# Nanobody design against a bacterial GIY-YIG nuclease family protein

Target, a bacterial GIY-YIG nuclease family protein: MAVKRKTWLVYIVQCEDGTLYTGITNRLEHRLAMHNLGKGARYTQSRRPVTLVYQQNARNKSFAAKKEARIKSLSRQEKLTLIRKTSLNREPG

Starting nanobody, numbered sequentially: QVQLVESGGGLVQTGDSLRLSCAASGRTDGIDGMGWFRQAPGKERELVAAINLLIGRTYYADFAKGRFTISRDNAKNMLYLRMSSLKPEDTAVYYCAASKSVLTLHKVEKVAYWGQGTQVTVSS

Co-folded model of the target and the binder:
Amino acid sequence: MAVKRKTWLVYIVQCEDGTLYTGITNRLEHRLAMHNLGKGARYTQSRRPVTLVYQQNARNKSFAAKKEARIKSLSRQEKLTLIRKTSLNREPG
Amino acid sequence: QVQLVESGGGLVQTGDSLRLSCAASGRTDGIDGMGWFRQAPGKERELVAAINLLIGRTYYADFAKGRFTISRDNAKNMLYLRMSSLKPEDTAVYYCAASKSVLTLHKVEKVAYWGQGTQVTVSS
Repeated sequence: MAVKRKTWLVYIVQCEDGTLYTGITNRLEHRLAMHNLGKGARYTQSRRPVTLVYQQNARNKSFAAKKEARIKSLSRQEKLTLIRKTSLNREPG
Repeated sequence: QVQLVESGGGLVQTGDSLRLSCAASGRTDGIDGMGWFRQAPGKERELVAAINLLIGRTYYADFAKGRFTISRDNAKNMLYLRMSSLKPEDTAVYYCAASKSVLTLHKVEKVAYWGQGTQVTVSS
């Protein structure tokens, strides 16, 4: 019997005011729902609704956290470039 | 400032197709949502279709699904609405709209920029 693997990932959501928020999770649908219920992060609580604009699988939580830190260090324009490239060329995890 | 100029409206017959165009100019570097609204006489302005310019995701009002297609030419800063199987009920002024985020396009009062509108009239 195969056990379905929960995959860690880094994601970016776009908030209602146009700003971007980066996080990690292994339960993406649940995490997005929590953001939209105001139970996700302080940043997104006052900027709801949010919508997913980027995701990238990671081998484990540690790699997801490294990817998160790298993305958080990017400028807004660099984040937009990343988002646009991935939307055109989606890669499997 | 962002300027939006619509074109392509006109008089057509039931069942016809029509393509609306919207030219965007000015400082568009903060505009991640665009869409089309319409307003028939005596009715409220309503969303027809929207596109998230970051990821290409599209949204359609129920009356538009299967008949209308929103698209964008990024190189030309053009937004399009292809309308097919037109009905008299589609008669309205059609407006191009733009905002920082597609998420504000669900409410008319949150739209940042409007075009002047183009009339579409569908005769029986």

All structures and binding effects here are computed, not measured.

## The surface around target Q14 and E16

Round 1 makes D32S+T104Q in the binder. D32, in CDR1, forms a salt bridge with target R76, and T104, in CDR3, rests against target E16. Predicted binding is much higher, and both mutations are kept. S32 hydrogen-bonds to target Q14, while Q104 keeps the packing and adds a hydrogen bond to the E16 backbone. Glutamine's longer reach may help, though the credit cannot be divided.

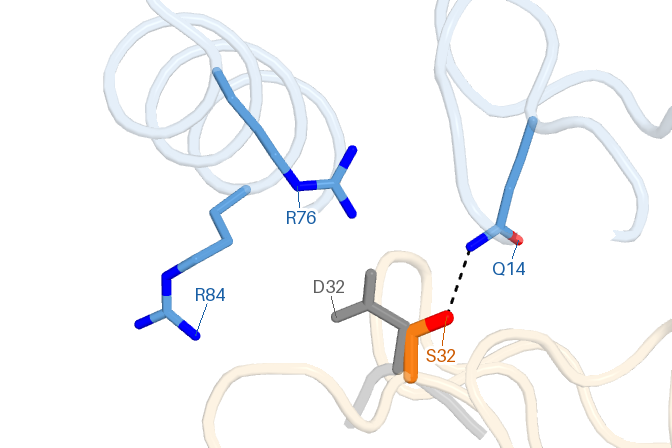
D32S beside target Q14, R76 and R84, with old side chains gray, new ones orange and target residues blue. Only one of the repeated predictions is pictured each time, with dashes for its possible hydrogen bonds; some don't hold up in repeat predictions, and the text doesn't count them.

Round 2 tries S32P+Y59G+K110R. S32 bonds to target Q14, Y59 in CDR2 grazes target T51, and K110 in CDR3 forms a salt bridge with target E16. Modelled engagement falls sharply, so the round 1 design stays. No reliable binding pose emerges. Arginine preserves the charge, so suspicion falls more on proline, which lacks serine's hydroxyl, or on glycine loosening the structure.

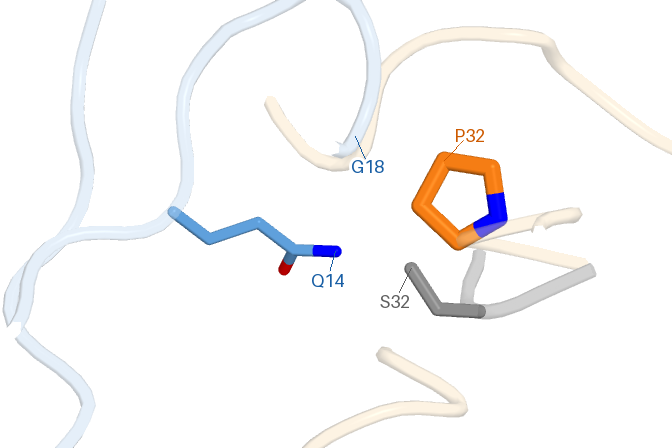
S32P near target Q14 and G18.

Round 3 tests S101D+L103G in CDR3. S101 touches target Q14 and bonds to the E16 backbone; L103 lies across target C15, E16, P49, V50 and T51. The pair is predicted to strongly disfavor binding and is dropped. The binder finds no dependable position. Aspartate may be repelled by E16, and glycine removes a broadly packed side chain.

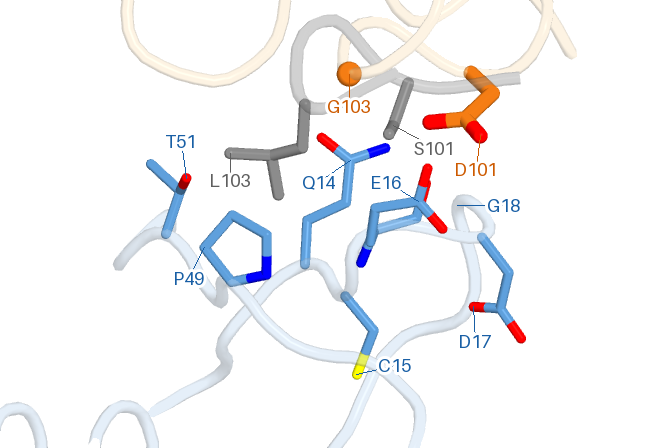
L103G+S101D with target Q14, E16, D17, P49 and T51.

## Packing on target V53 and the P49 patch

Round 4 makes I55V+L103M. I55, in CDR2, sits against target V53, and L103 covers the patch around target P49. In the model, this variant outperforms the best design so far and replaces it. V55 still meets V53, while M103 gains target Q14 and gives up V50. Binder R57 now hydrogen-bonds to target T51 and the L52 backbone. A smaller valine and a flexible methionine may together let the loops seat better.

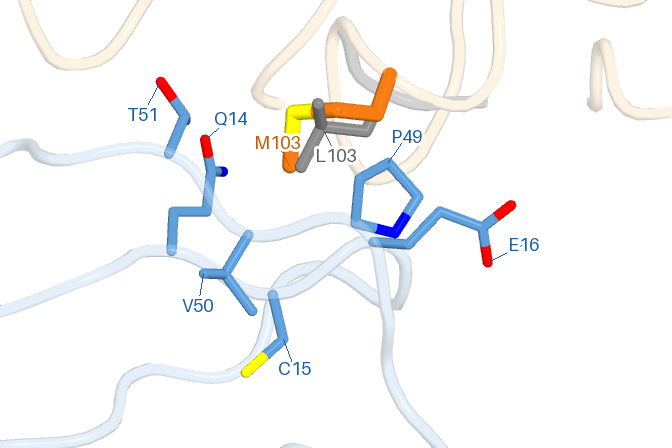
L103M among target Q14, C15, E16, P49, V50 and T51.

Round 5 tries I31L+V55I. I31, in CDR1, has no lasting target contact, and V55 touches target V53. Predicted association is weaker than for the best design so far, which stays. L31 remains unengaged. I55 keeps V53 and adds a hydrogen bond between its backbone and that of target R90, but binder R57 loses target L52. An added bond need not improve the whole interface.

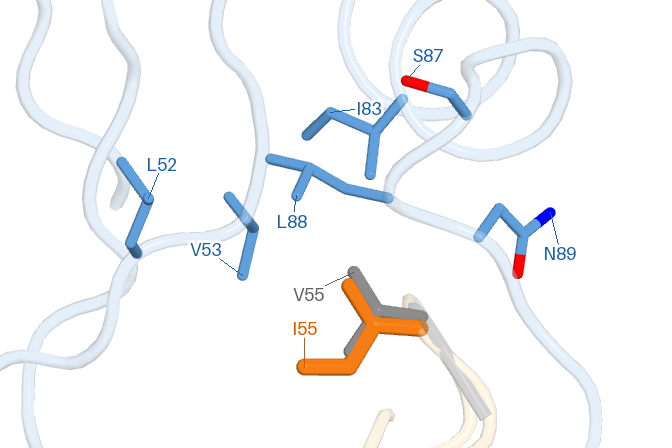
V55I near target L52, V53, I83 and S87.

Round 6 combines S32Y+V55I+M103L, changing residues that contact target Q14, V53 and the P49 patch, respectively. The binder is expected to bind much worse, and the mutations are discarded. Its placement is uncertain. Since I55 and L103 simply restore the round 1 design, tyrosine at 32 is the likely disruption in this setting, perhaps through its bulk.

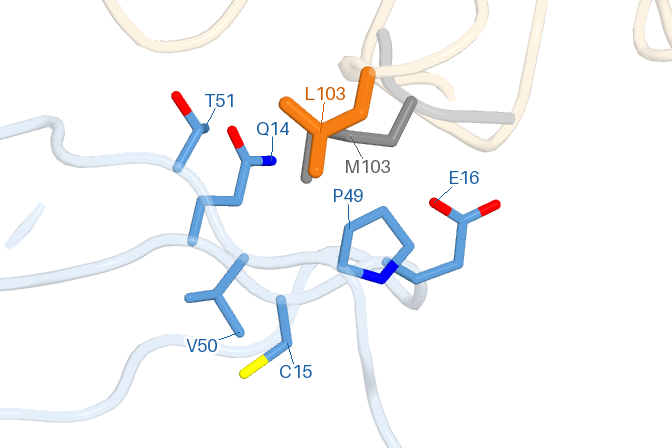
M103L beside target Q14, C15, E16, P49 and T51.

## CDR2 and CDR3 on either side of target Q14

Round 7 tests L54P+S101L. L54, in CDR2, packs against target Q14 and L80, while S101 touches target E16 and bonds to its backbone. Computed binding is far lower, so the round 4 design stays. No convincing complex forms. Proline may distort CDR2, and leucine has no hydroxyl to offer the target backbone.

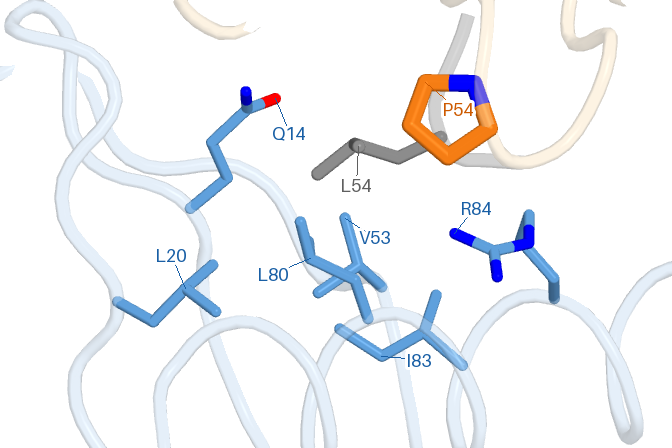
L54P laid onto the earlier design's pose, near target Q14, V53, L80 and I83.

Round 8 tries S32N+Y59K+S101R. The serines bond to target Q14 and the E16 backbone, and Y59 has no stable contact. Predicted engagement drops steeply, and the variant is set aside. R101 forms a salt bridge with E16, but N32 only brushes the target and K59 stays unengaged. The pose shifts, and binder R57 loses its hydrogen bonds. Pairing opposite charges apparently does not make up for a displaced interface.

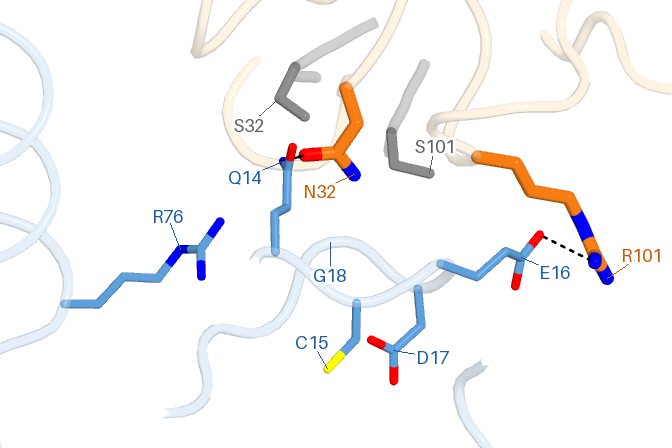
S101R+S32N with target Q14, E16, D17, G18 and R76.

Round 9 makes S101E+K110H. Both original residues hold target E16, by a backbone hydrogen bond and a salt bridge, respectively. The model strongly disfavors this pair, and neither mutation is kept. No pose can be trusted. Glutamate brings negative charge toward target E16 and D17, while mostly neutral histidine is probably a poor substitute for lysine.

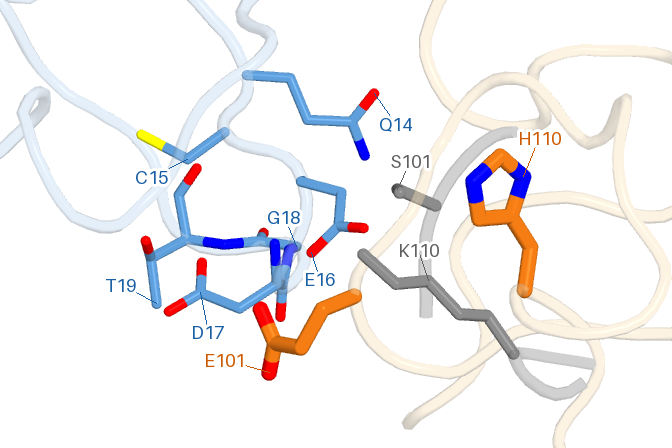
S101E+K110H laid onto the earlier design's pose, near target Q14, E16 and D17.

Round 10 tests L54I+G56R in CDR2. L54 meets target Q14 and L80; G56 makes no persistent contact. The variant roughly matches the best design so far in predicted binding and does not replace it. I54 adds packing on target V53 and I83, while R56 only skims target N89. Isoleucine seems to suit this hydrophobic surface, although the added contacts bring no net gain.

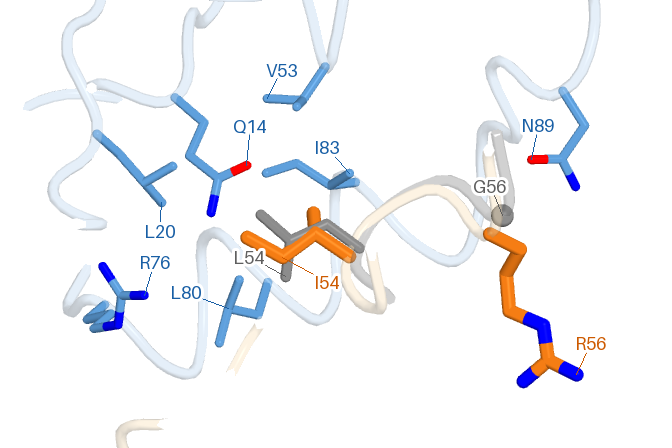
L54I+G56R with target Q14, V53, L80, I83 and N89.

Round 11 tries N52T+V55L+R57K. Binder N52 hydrogen-bonds to target Q14, V55 touches target V53, and R57 bonds to target T51 and L52. Modelled association is far less favorable, and all are dropped. The binder has no settled pose. These changes look conservative, but threonine is shorter than asparagine and lysine lacks arginine's forked end, so the hydrogen-bond geometry may be lost.

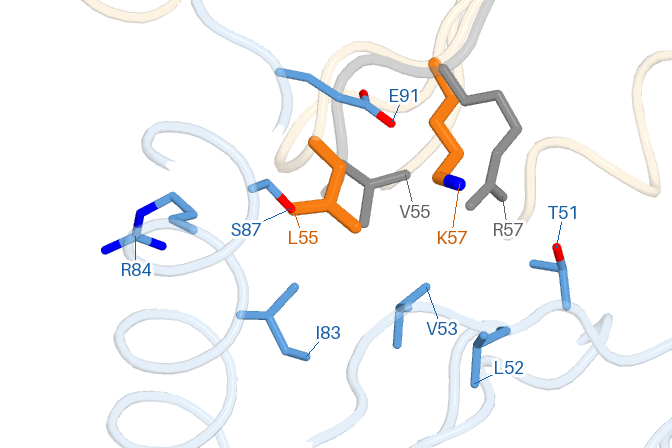
V55L+R57K laid onto the earlier design's pose, near target T51, L52, V53 and S87.

Round 12 makes L54V+S101N, replacing the residues against target Q14 and L80 and at the E16 backbone. Binding is expected to be much worse, so the round 4 design remains. The model cannot place the binder reliably. Valine may fall short of L80, or asparagine may fit poorly where serine sat.

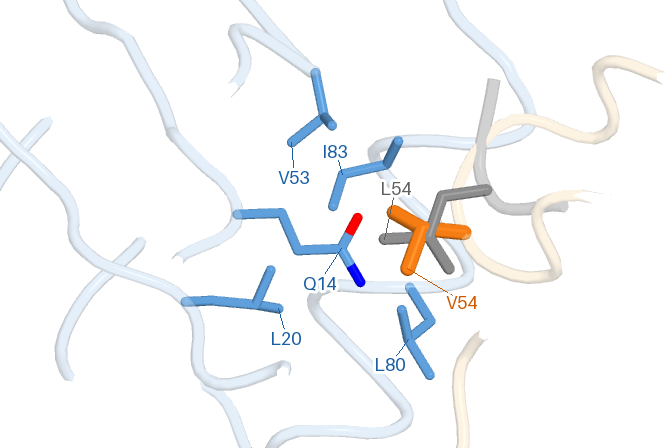
L54V near target Q14, L20, V53, L80 and I83.

## The target helix and the neighboring strands

Round 13 combines I31V+S32L+H106F. S32 bonds to target Q14; neither I31 nor H106, in CDR3, contacts the target consistently. Predicted binding is higher, and all three mutations are carried forward. V31 and F106 remain unengaged, and L32 gives up the hydrogen bond, only brushing target Q14, R76, L80 and R84. Binder L54 leaves Q14 and adds target V53, I83 and R84. Better packing against the helix may explain the gain, but no single mutation can be credited.

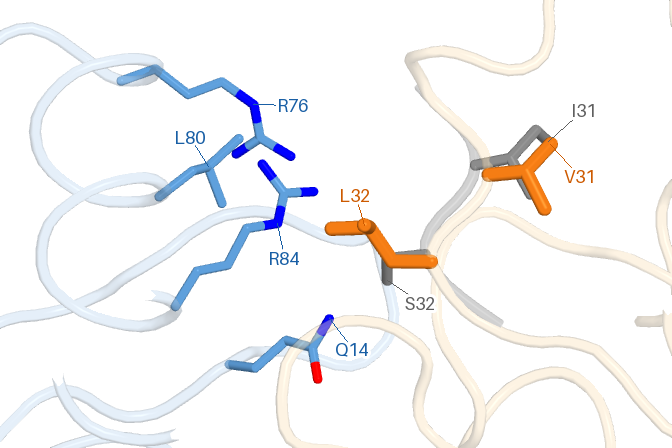
S32L+I31V with target Q14, R76, L80 and R84.

Round 14 tries L32W+S101R. L32 lightly touches target Q14 and the helix, and S101 holds the target E16 backbone. Computed engagement weakens greatly, so the round 13 design stays. No credible pose results. Both replacements are much larger, and either could crowd the interface.

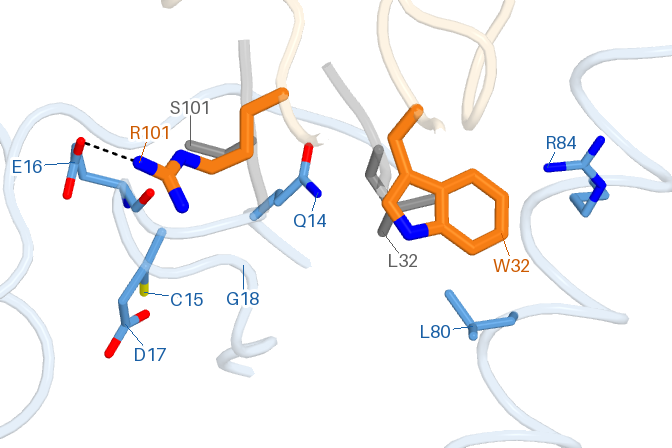
L32W+S101R near target Q14, E16, D17, L80 and R84.

Round 15 tests R57H+Q104A. R57 bonds to target T51 and the L52 backbone; Q104 packs on target E16 and bonds to its backbone. The pair is predicted to impair binding severely and is discarded. H57 and A104 keep only glancing contact with L52 and E16, respectively. The shorter side chains probably cannot reach their former partners.

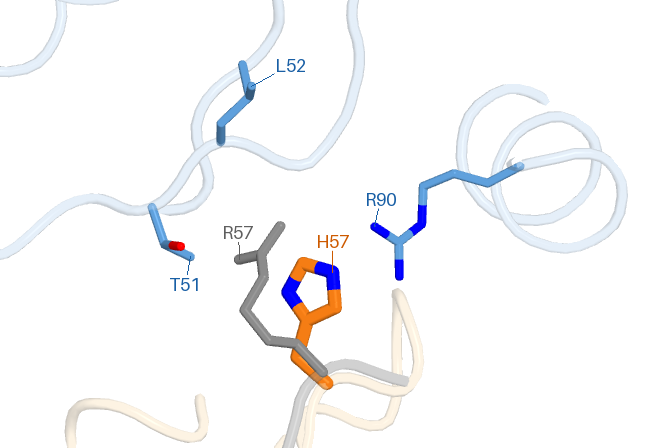
R57H beside target T51, L52 and R90.

Round 16 makes N52S+L54Y+R57K. Binder N52 bonds to target Q14, L54 packs on target V53 and the helix, and R57 holds target T51 and L52. The variant is computed to fall far behind the best design so far and is dropped. Its position is unresolved. As in round 11, positions 52 and 57 change together, so their effects cannot be separated; tyrosine may also crowd the helix.

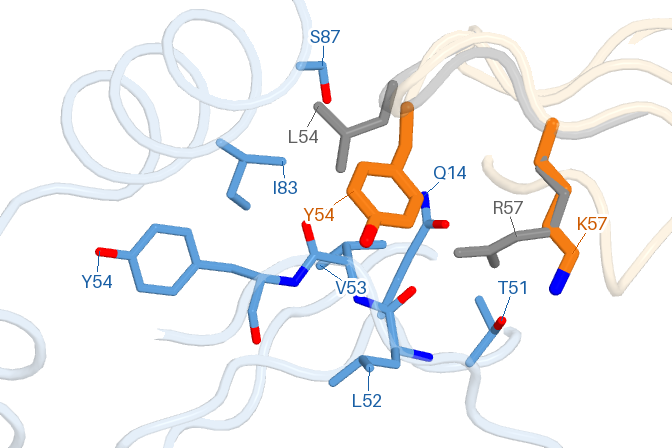
L54Y+R57K laid onto the earlier design's pose, near target Q14, T51, L52, V53 and I83.

Round 17 tries L54N+S101V+K110G. L54 lies on target V53, L80, I83 and R84, while S101 and K110 hold target E16. Predicted association is strongly disfavored, and nothing is kept. No dependable complex appears. The variant puts a polar group on a hydrophobic patch and removes a hydroxyl and a positive charge near E16, any of which could be costly.

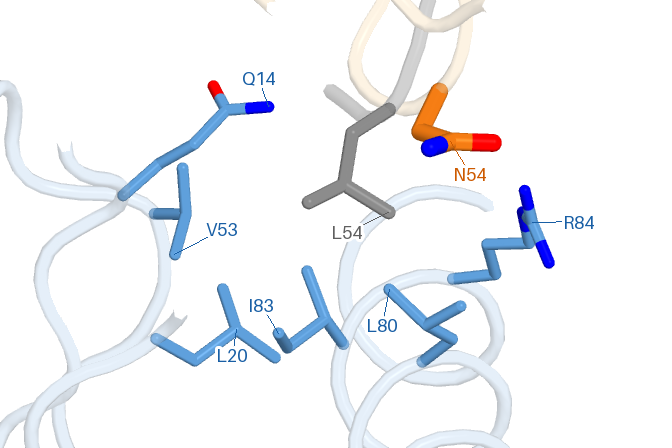
L54N laid onto the earlier design's pose, near target V53, L80, I83 and R84.

Round 18 combines L32Y+V55I+S101T. L32 grazes the target helix, V55 meets target V53, and S101 bonds to the target E16 backbone. The binder is expected to bind worse, so the round 13 design stays. Y32 packs on target L80 and R84, I55 keeps V53, and T101 preserves the hydrogen bond. Tyrosine can therefore fit at 32 in this setting. As in round 5, which also introduces I55, binder R57 loses target L52, which may contribute to the decline.

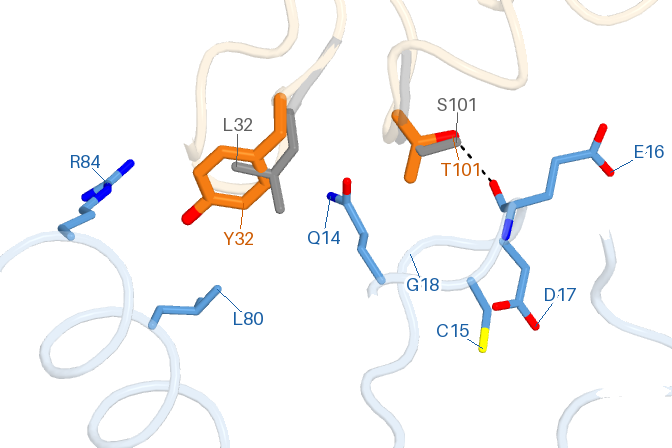
S101T+L32Y with target Q14, E16, D17, L80 and R84.

Round 19 tests L32Y+V55F, again changing the residues beside the target helix and V53. Predicted binding is far lower, and the pair is dropped. No reliable pose is found. Because Y32 is accommodated in round 18, the large ring of F55 is the likelier obstacle.

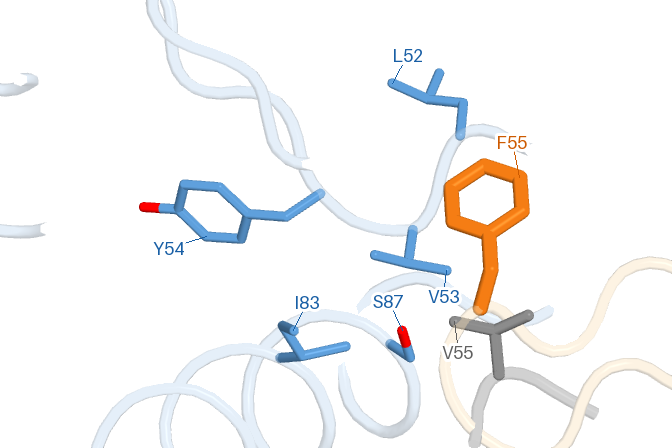
V55F near target L52, V53, I83 and S87.

## The whole interface

The best design overall comes from round 13. It carries I31V+D32L+I55V+L103M+T104Q+H106F and is predicted to bind far better than the start, with a confidently modelled interface.

Final nanobody: QVQLVESGGGLVQTGDSLRLSCAASGRTDGVLGMGWFRQAPGKERELVAAINLLVGRTYYADFAKGRFTISRDNAKNMLYLRMSSLKPEDTAVYYCAASKSVMQLFKVEKVAYWGQGTQVTVSS

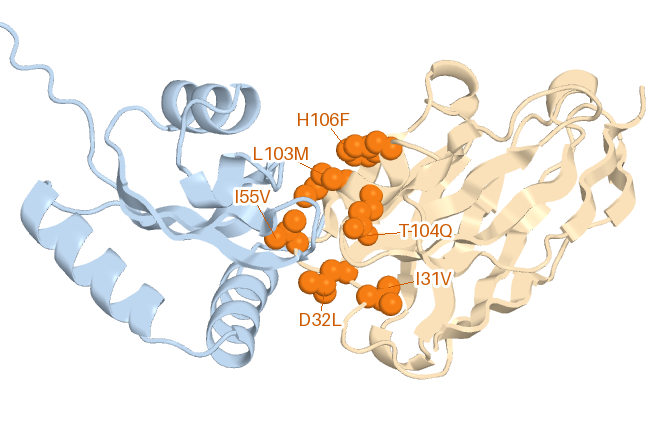
The final complex, with the target pale blue, the binder pale orange and side chains that differ from the start as orange spheres.

Because every round changes several residues, individual preferences remain inferences. In CDR2, the predictions favor leucine at 54 against target V53, L80, I83 and R84, with isoleucine apparently tolerated, and a compact valine at 55 against V53. Binder N52 and R57 supply hydrogen bonds, the first to target Q14 and the second to target T51 and the L52 backbone.

In CDR3, they favor a small hydroxyl at 101 and glutamine at 104 for the target E16 backbone, and lysine at 110 for its charge. Binder K100 rests against target D17, and a flexible, hydrophobic methionine at 103 covers the patch from target Q14 to P49 and T51. In CDR1, position 32 needs neither its original salt bridge nor a hydrogen bond.

The predictions argue against acidic or large residues at 101, proline or polar residues at 54, aromatic rings at 32 and 55, glycine at 103, and replacements that give up the hydrogen bonds of N52 and R57 or the salt bridge of K110.